Engineer: A tyrosine sits among the helices of this site, with leucines and a valine nearby and charged residues beyond. The target is the small subunit of a phage terminase from Bacillales, or possibly one domain of it: MAKEKKMSFDERRKQEEQKLWEALAELSDNKKKVVEKTVIDAAFKSVQLEDLHAVIEAEGVVEEYQNGSNQSGRKVSSNVQVYNSMDKSYQSQVKILLDALPKDVIKDDDDGFDDFVADK

The starting design is a helical minibinder of 90 residues: SGEERRELEELLRELERRFALLRRRAREIREAERREKDPERRIRLHVEANRVYYQVLQVRLAMAAARRALRFGGRFGFSRFYERARRAIR

The two are predicted to dock like this:
Amino acid sequence: MAKEKKMSFDERRKQEEQKLWEALAELSDNKKKVVEKTVIDAAFKSVQLEDLHAVIEAEGVVEEYQNGSNQSGRKVSSNVQVYNSMDKSYQSQVKILLDALPKDVIKDDDDGFDDFVADK
Amino acid sequence: SGEERRELEELLRELERRFALLRRRAREIREAERREKDPERRIRLHVEANRVYYQVLQVRLAMAAARRALRFGGRFGFSRFYERARRAIR
């Protein structure tokens, strides 16, 4: 049976940051400095979004409340609201990182990514 | 290094296939979200679509790394770029 790996938040964050730097390895030193905070923030958000998604799966997407003698209401959970806000910020940061990469001279722009991003 | 280049080409093709599948999956979930009338189920679909969208972004970063490794690996060694591309998939 496959063993579950238990990594701390900080270990997972460092792993994600490493993945981003490896994808960006060919940037000049100056460009690496320009995007450094974005890389750190994106790695942090990546791990937080993963954890928050698991919480949403366990606790649901709406919150219930009771008001007096059995009147109840429902609203979008605070976890979903945070998730949506952080996800938008994360997507913007990843796009910044992808845009920082030099464009290939070989035309491979029809991989559908730009259309996918625009359609969102 | 010829074998390393070929391995990297195979990795890139695998990434491209996964990229296409994930993009199709994301569009399907978005379409299901647009048709969904129940507010709670719509929110669940929205969260799942974003999860798949997150995976699309990660695969696209790995593809960019692999493409650059293939372009520049002959000058700088393919093994380092291959390791970077493999880790980006994970």
């Amino acid at each position: 049976m496959a063993k579950e790996k238990k990594m701390s938040f900080d270990e997972r964050r460092k792993q994600e940051e490493q993945k981003l730097w490896e994808a960006l390895a060919e940037l000049s030193d100056n460009k690496k400095k320009v995007v450094e905070k974005t890389v750190i923030d994106a790695a942090f958000k990546s791990v937080q979004l993963e954890d928050l998604h698991a919480v949403i799966e366990a606790e649901g997407v709406v919150e219930e409340y009771q008001n007096g003698s059995n009147q109840s209401g429902r609203k979008v959970s605070s976890n979903v609201q945070v998730y949506n806000s952080m996800d938008k910020s994360y997507q913007s940061q990843v796009k910044i990182l992808l845009d920082a990469l030099p464009k290939d001279v070989i035309k491979d722009d029809d991989d559908g990514f730009d259309d996918f991003v625009a359609d969102k | 290094s010829g074998e390393e280049r070929r391995e990297l080409e195979e990795l890139l093709r695998e990434l491209e296939r996964r990229f296409a599948l994930l993009r199709r999956r994301a569009r399907e979930i978005r379409e299901a979200e647009r048709r969904e009338k129940d507010p709670e189920r719509r929110i669940r679909l929205h969260v799942e679509a974003n999860r798949v969208y997150y995976q699309v972004l990660q695969v696209r970063l790995a593809m960019a790394a692999a493409r650059r490794a293939l372009r520049f690996g002959g000058r700088f060694g393919f093994s380092r770029f291959y390791e970077r591309a493999r880790r980006a998939i994970r």

How do they fit together?

Analyst: All the structures and binding effects here are computed, not measured. The tyrosine is the target's Tyr90, and the binder's second helix lies across it, supplying most of the contacts. The first and third helices touch the edges of the site.

Engineer: What happens with Glu40 to Asp, early in the binder's second helix?

Analyst: It is predicted to be tolerated. Glu40 forms a salt bridge with the target's Arg74 and rests against Val61 and Val62. The shorter Asp loses Val61 but keeps the others, so the retained charge probably suffices. The starting design remains the running best.

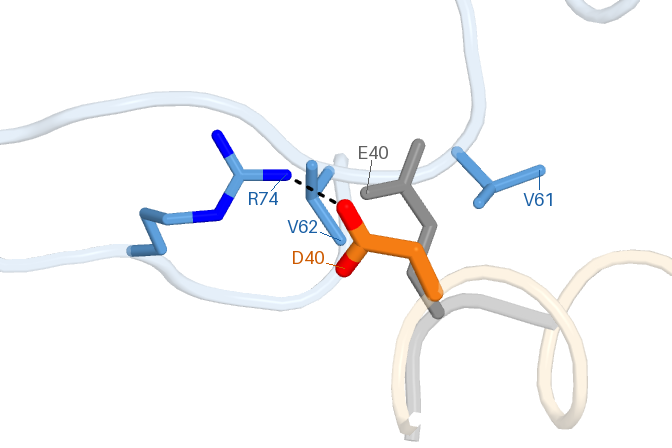
Glu40 to Asp beside the target's Val61, Val62 and Arg74, with the old side chain gray, the new one orange and target residues blue. Throughout, dashed lines are the polar contacts of just the one model drawn; the text follows the consensus of the predictions, so the two can differ.

Engineer: And Gln58 to Asp, further along that helix?

Analyst: That variant comes out behind in the prediction. Gln58 only grazes the target's Glu16, Ser46 and Tyr90, and with Asp the binder has no reliable placement. A negative charge near Glu16 may be unwelcome.

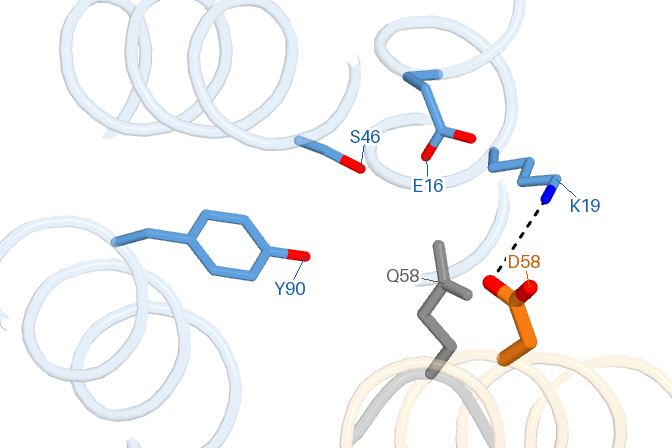
Gln58 to Asp, with the target's Glu16, Lys19, Ser46 and Tyr90.

Engineer: What about its neighbor, Leu57 to Arg?

Analyst: The mutation is predicted to weaken binding. Leu57 nestles against the target's Tyr90, Gln91 and Val94, whereas the Arg variant finds no convincing fit. Burying a long, charged side chain on this largely nonpolar patch is probably costly.

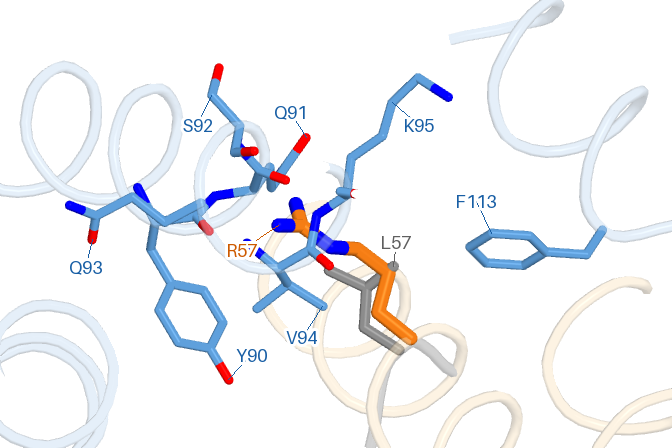
Leu57 to Arg, overlaid on the earlier design's pose, with the target's Tyr90, Gln91, Val94 and their neighbors.

Engineer: How does Glu40 to Ala fare?

Analyst: It is predicted to be damaging. Ala cannot pair with the target's Arg74 and offers less surface to Val61 and Val62. The binding arrangement becomes uncertain, and either loss could contribute.

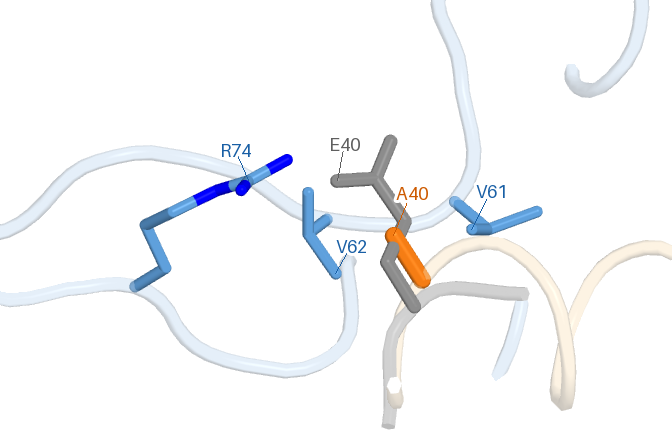
Glu40 to Ala, with the target's Val61, Val62 and Arg74.

Engineer: Phe72 to Arg, at the far end of the second helix?

Analyst: The prediction is essentially unchanged. Phe72 just brushes the target's Glu26, and Arg makes no lasting contact despite its complementary charge. The position seems too peripheral to matter much.

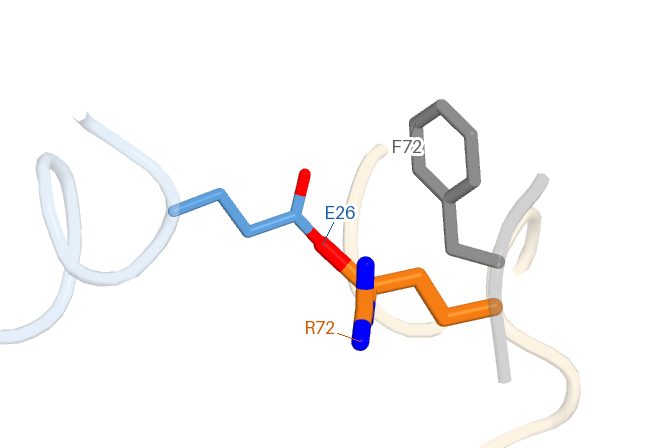
Phe72 to Arg, with the target's Glu26.

Engineer: What does Leu61 to Glu do?

Analyst: This variant is predicted to bind more weakly. Leu61 sits on the target's Ala23, Val94 and Leu98, and with Glu no dependable pose emerges. A carboxylate there would probably shed water without gaining a polar partner.

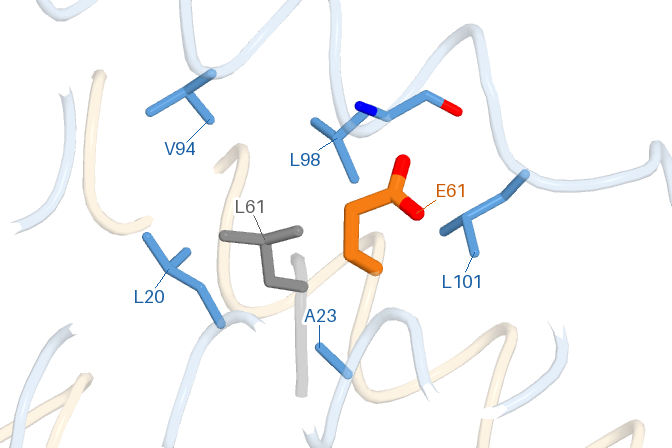
Leu61 to Glu, overlaid on the earlier design's pose, with the target's Leu20, Ala23, Val94, Leu98 and Leu101.

Engineer: And Glu40 to Gln?

Analyst: It comes out behind in the prediction, with no trustworthy placement on the target. Gln is about the size of Glu but cannot form the salt bridge to the target's Arg74. Since Asp is tolerated while Ala and Gln are not, charge appears to matter more than length.

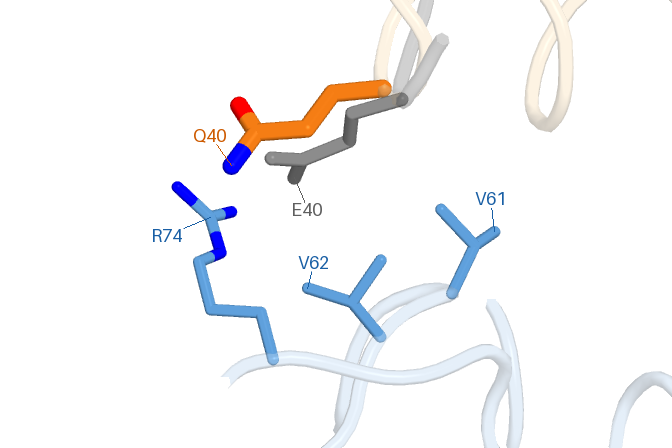
Glu40 to Gln, overlaid on the earlier design's pose, with the target's Val61, Val62 and Arg74.

Engineer: In the third helix, what about Phe81 to Arg?

Analyst: Predicted binding stays about level. Phe81 has no consistent contact here, while Arg forms a salt bridge with the target's Glu26. An exposed ion pair competes with water, which may be why it adds so little. The starting design is still the running best.

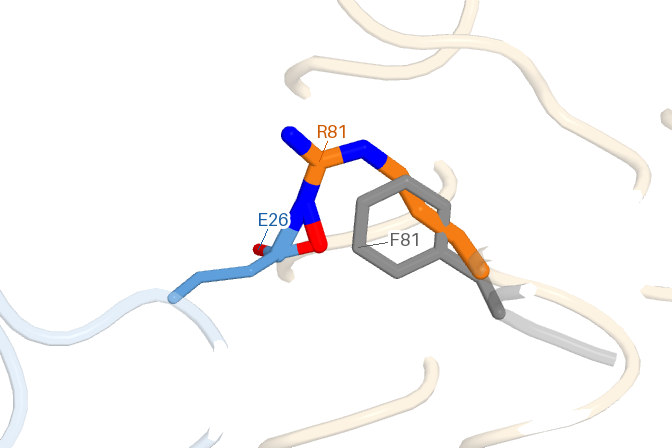
Phe81 to Arg, with the target's Glu26.

Engineer: Arg23 to Lys, in the first helix?

Analyst: That is predicted to strengthen binding greatly, and the variant becomes the running best. Both side chains hydrogen-bond to the backbone of the target's Asp111, but Arg leans on Asp111 itself and Lys on Phe116. Elsewhere, the binder's Tyr54 gains packing against the target's Leu49 and Glu50, while some contacts disappear, including the salt bridge from the binder's Arg51 to the target's Glu57. The slimmer Lys may let the binder seat better, though the contacts don't fully explain so large a gain.

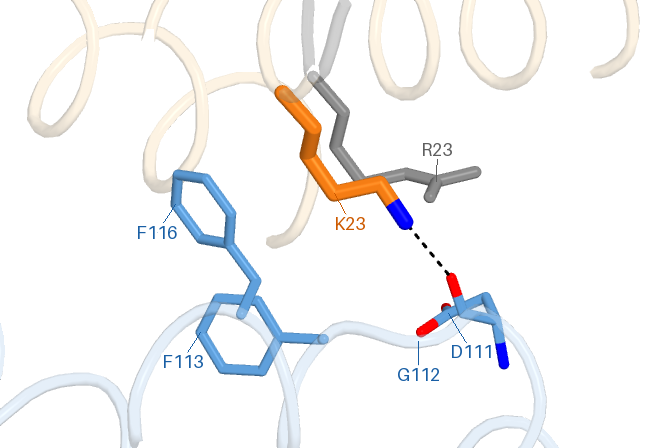
Arg23 to Lys, with the target's Asp111, Gly112, Phe113 and Phe116.

Engineer: With Lys23 carried forward, how does Ala64 to Leu do in the second helix?

Analyst: It falls far behind in the prediction. Ala64 hardly reaches the target's Ala23 and Leu98, and Leu does press against Leu98. Despite some new contacts elsewhere, the binder's Tyr54, Leu57 and Leu61 lose the target's Leu49, Gln91 and Val94, respectively. The extra bulk may prop the helix away from its seat.

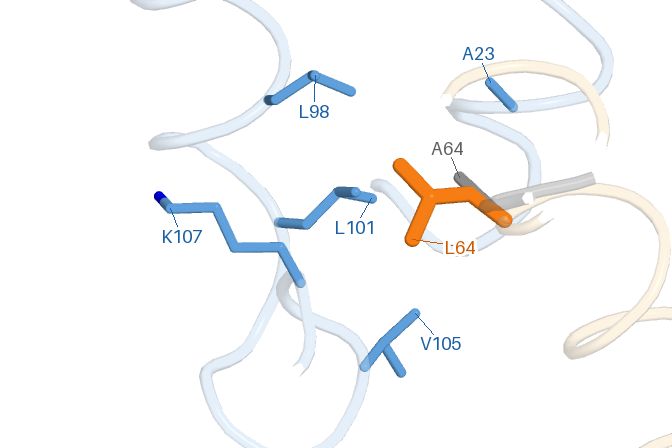
Ala64 to Leu, with the target's Ala23, Leu98, Leu101, Val105 and Lys107.

Engineer: And Asn50 to Lys, midway along that helix?

Analyst: The variant is predicted to bind much more weakly. Asn50 lies against the target's Asp87 and hydrogen-bonds to Asn84 and Lys120. Lys trades those hydrogen bonds for a salt bridge with Asp87, and the binder shifts, rearranging its first helix's contacts. A compact side chain that both donates and accepts hydrogen bonds seems to suit this spot better.

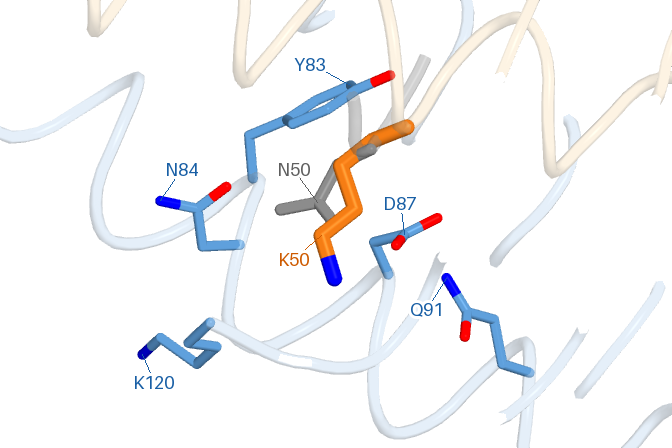
Asn50 to Lys, with the target's Tyr83, Asn84, Asp87, Gln91 and Lys120.

Engineer: Next door, Arg51 to Trp?

Analyst: This is predicted to be advantageous, and it joins Lys23 in the running best. Arg51 by now only rests on the target's His53. Trp covers both His53 and Glu50, and its backbone hydrogen-bonds to the target's Tyr83. The binder's Asn50 also regains contact with Tyr83, and its Arg84 switches salt-bridge partners from the target's Glu22 to Glu16. The broad ring probably fills this surface better than a flexible chain.

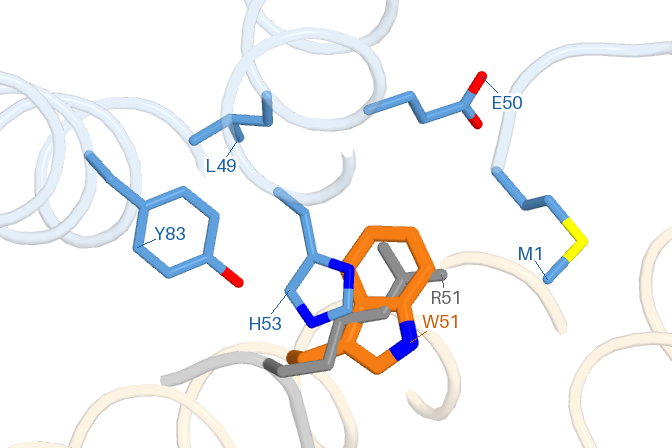
Arg51 to Trp, with the target's Met1, Leu49, Glu50, His53 and Tyr83.

Engineer: On that background, what about Leu57 to Ile?

Analyst: It is predicted to be tolerated, without displacing the running best. Ile keeps the target's Tyr90, Gln91 and Val94 and also touches Phe113. Set beside the Arg result, this suggests that nonpolar character counts for more than exact shape.

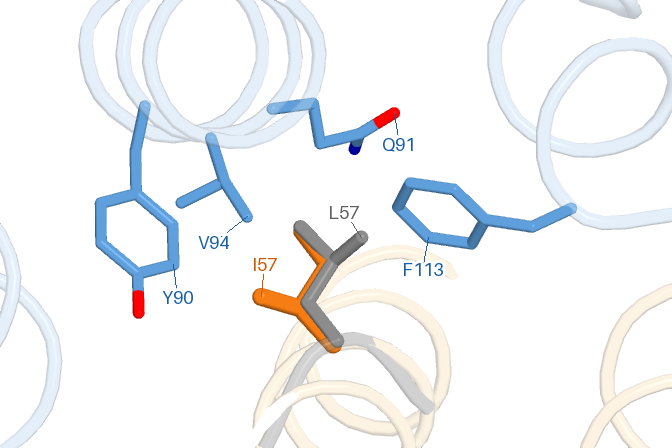
Leu57 to Ile, with the target's Tyr90, Gln91, Val94 and Phe113.

Engineer: Arg67 to Gln, late in the second helix?

Analyst: The prediction barely moves. Arg67 skims the target's Val105 and Asp108, and Gln skims only Val105. The charge apparently contributes little at that distance.

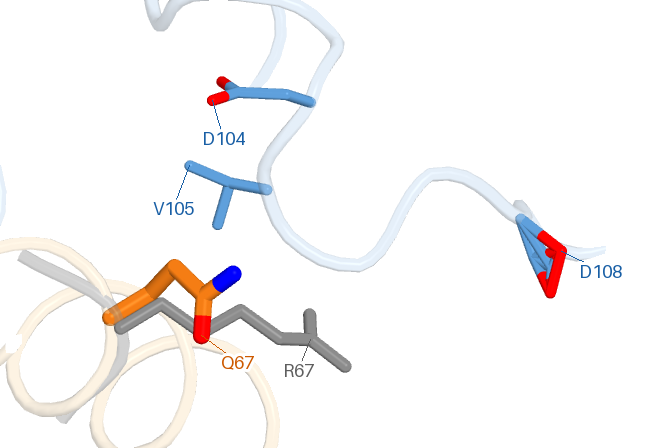
Arg67 to Gln, with the target's Asp104, Val105 and Asp108.

Engineer: How about Phe81 to Leu?

Analyst: The variant draws level in the prediction. In the running best, Phe81 lies against the target's Lys19. Leu loses that contact while the binder's Arg84 picks it up, so the ring looks dispensable.

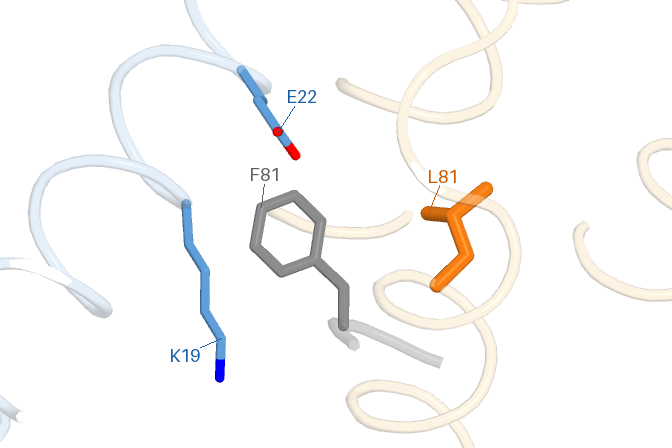
Phe81 to Leu, with the target's Lys19 and Glu22.

Engineer: And Phe72 to Leu?

Analyst: No real change in binding is predicted. Phe72 now rests on the target's Glu26, and Leu has no persistent partner. As with Arg earlier, replacing this outlying ring seems to cost little.

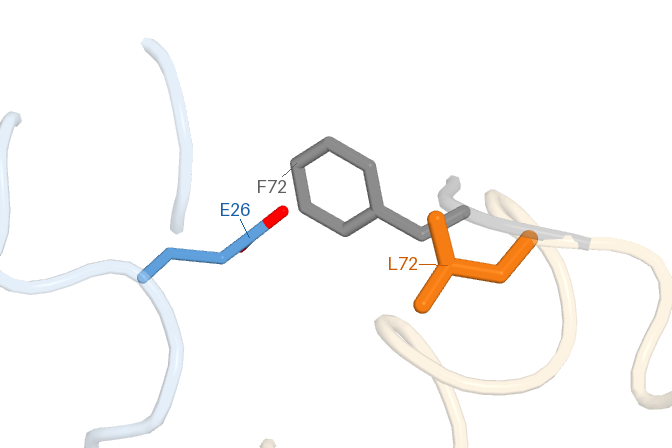
Phe72 to Leu, with the target's Glu26.

Engineer: What about the binder's Phe19 to Lys, in the first helix?

Analyst: It is predicted to be neutral, so the running best stands. Phe19 has no stable contact at this stage, while Lys forms a salt bridge with the target's Asp109. That residue lies in a loop, where exposure and mobility may limit the benefit.

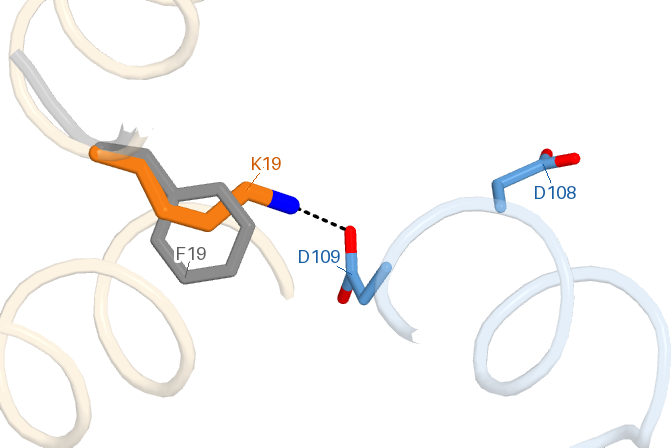
Phe19 to Lys, with the target's Asp108 and Asp109.

Engineer: Which design is best overall?

Analyst: The one combining Arg23 to Lys with Arg51 to Trp. It comes out far ahead of the start in the prediction, with a confidently modelled interface: SGEERRELEELLRELERRFALLKRRAREIREAERREKDPERRIRLHVEANWVYYQVLQVRLAMAAARRALRFGGRFGFSRFYERARRAIR

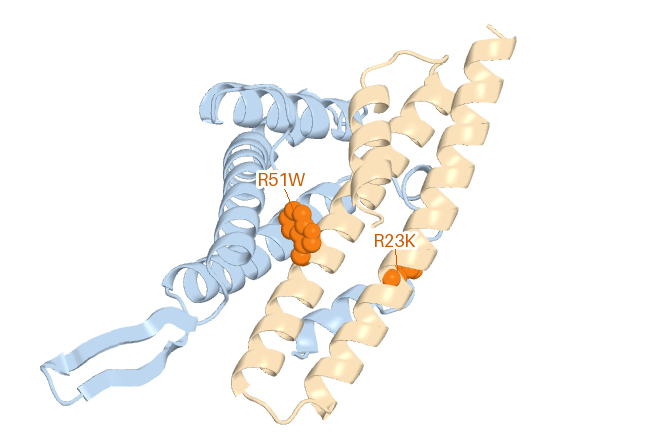
The whole final complex, with the target pale blue, the binder pale orange and side chains that differ from the start as orange spheres.

Engineer: So what does this target want from a binder?

Analyst: The predictions favor nonpolar side chains at binder positions 57 and 61, over the target's Tyr90, Val94 and Leu98, with a small residue at 64. They favor an acid at 40 facing the target's Arg74, Asn over Lys at 50, and Trp at 51 against the target's Glu50 and His53. The binder's Tyr54, never varied, adds packing and hydrogen bonds around the target's Ser46. At 23 they favor Lys, which in the final model pairs with the target's Asp111 and rests on Phe113.

They disfavor burying charge at 57 or 61, putting Asp at 58, neutralizing 40 and adding bulk at 64. Binder positions 19, 67, 72 and 81 accept the substitutions tried, but new salt bridges at those edges bring no clear predicted gain.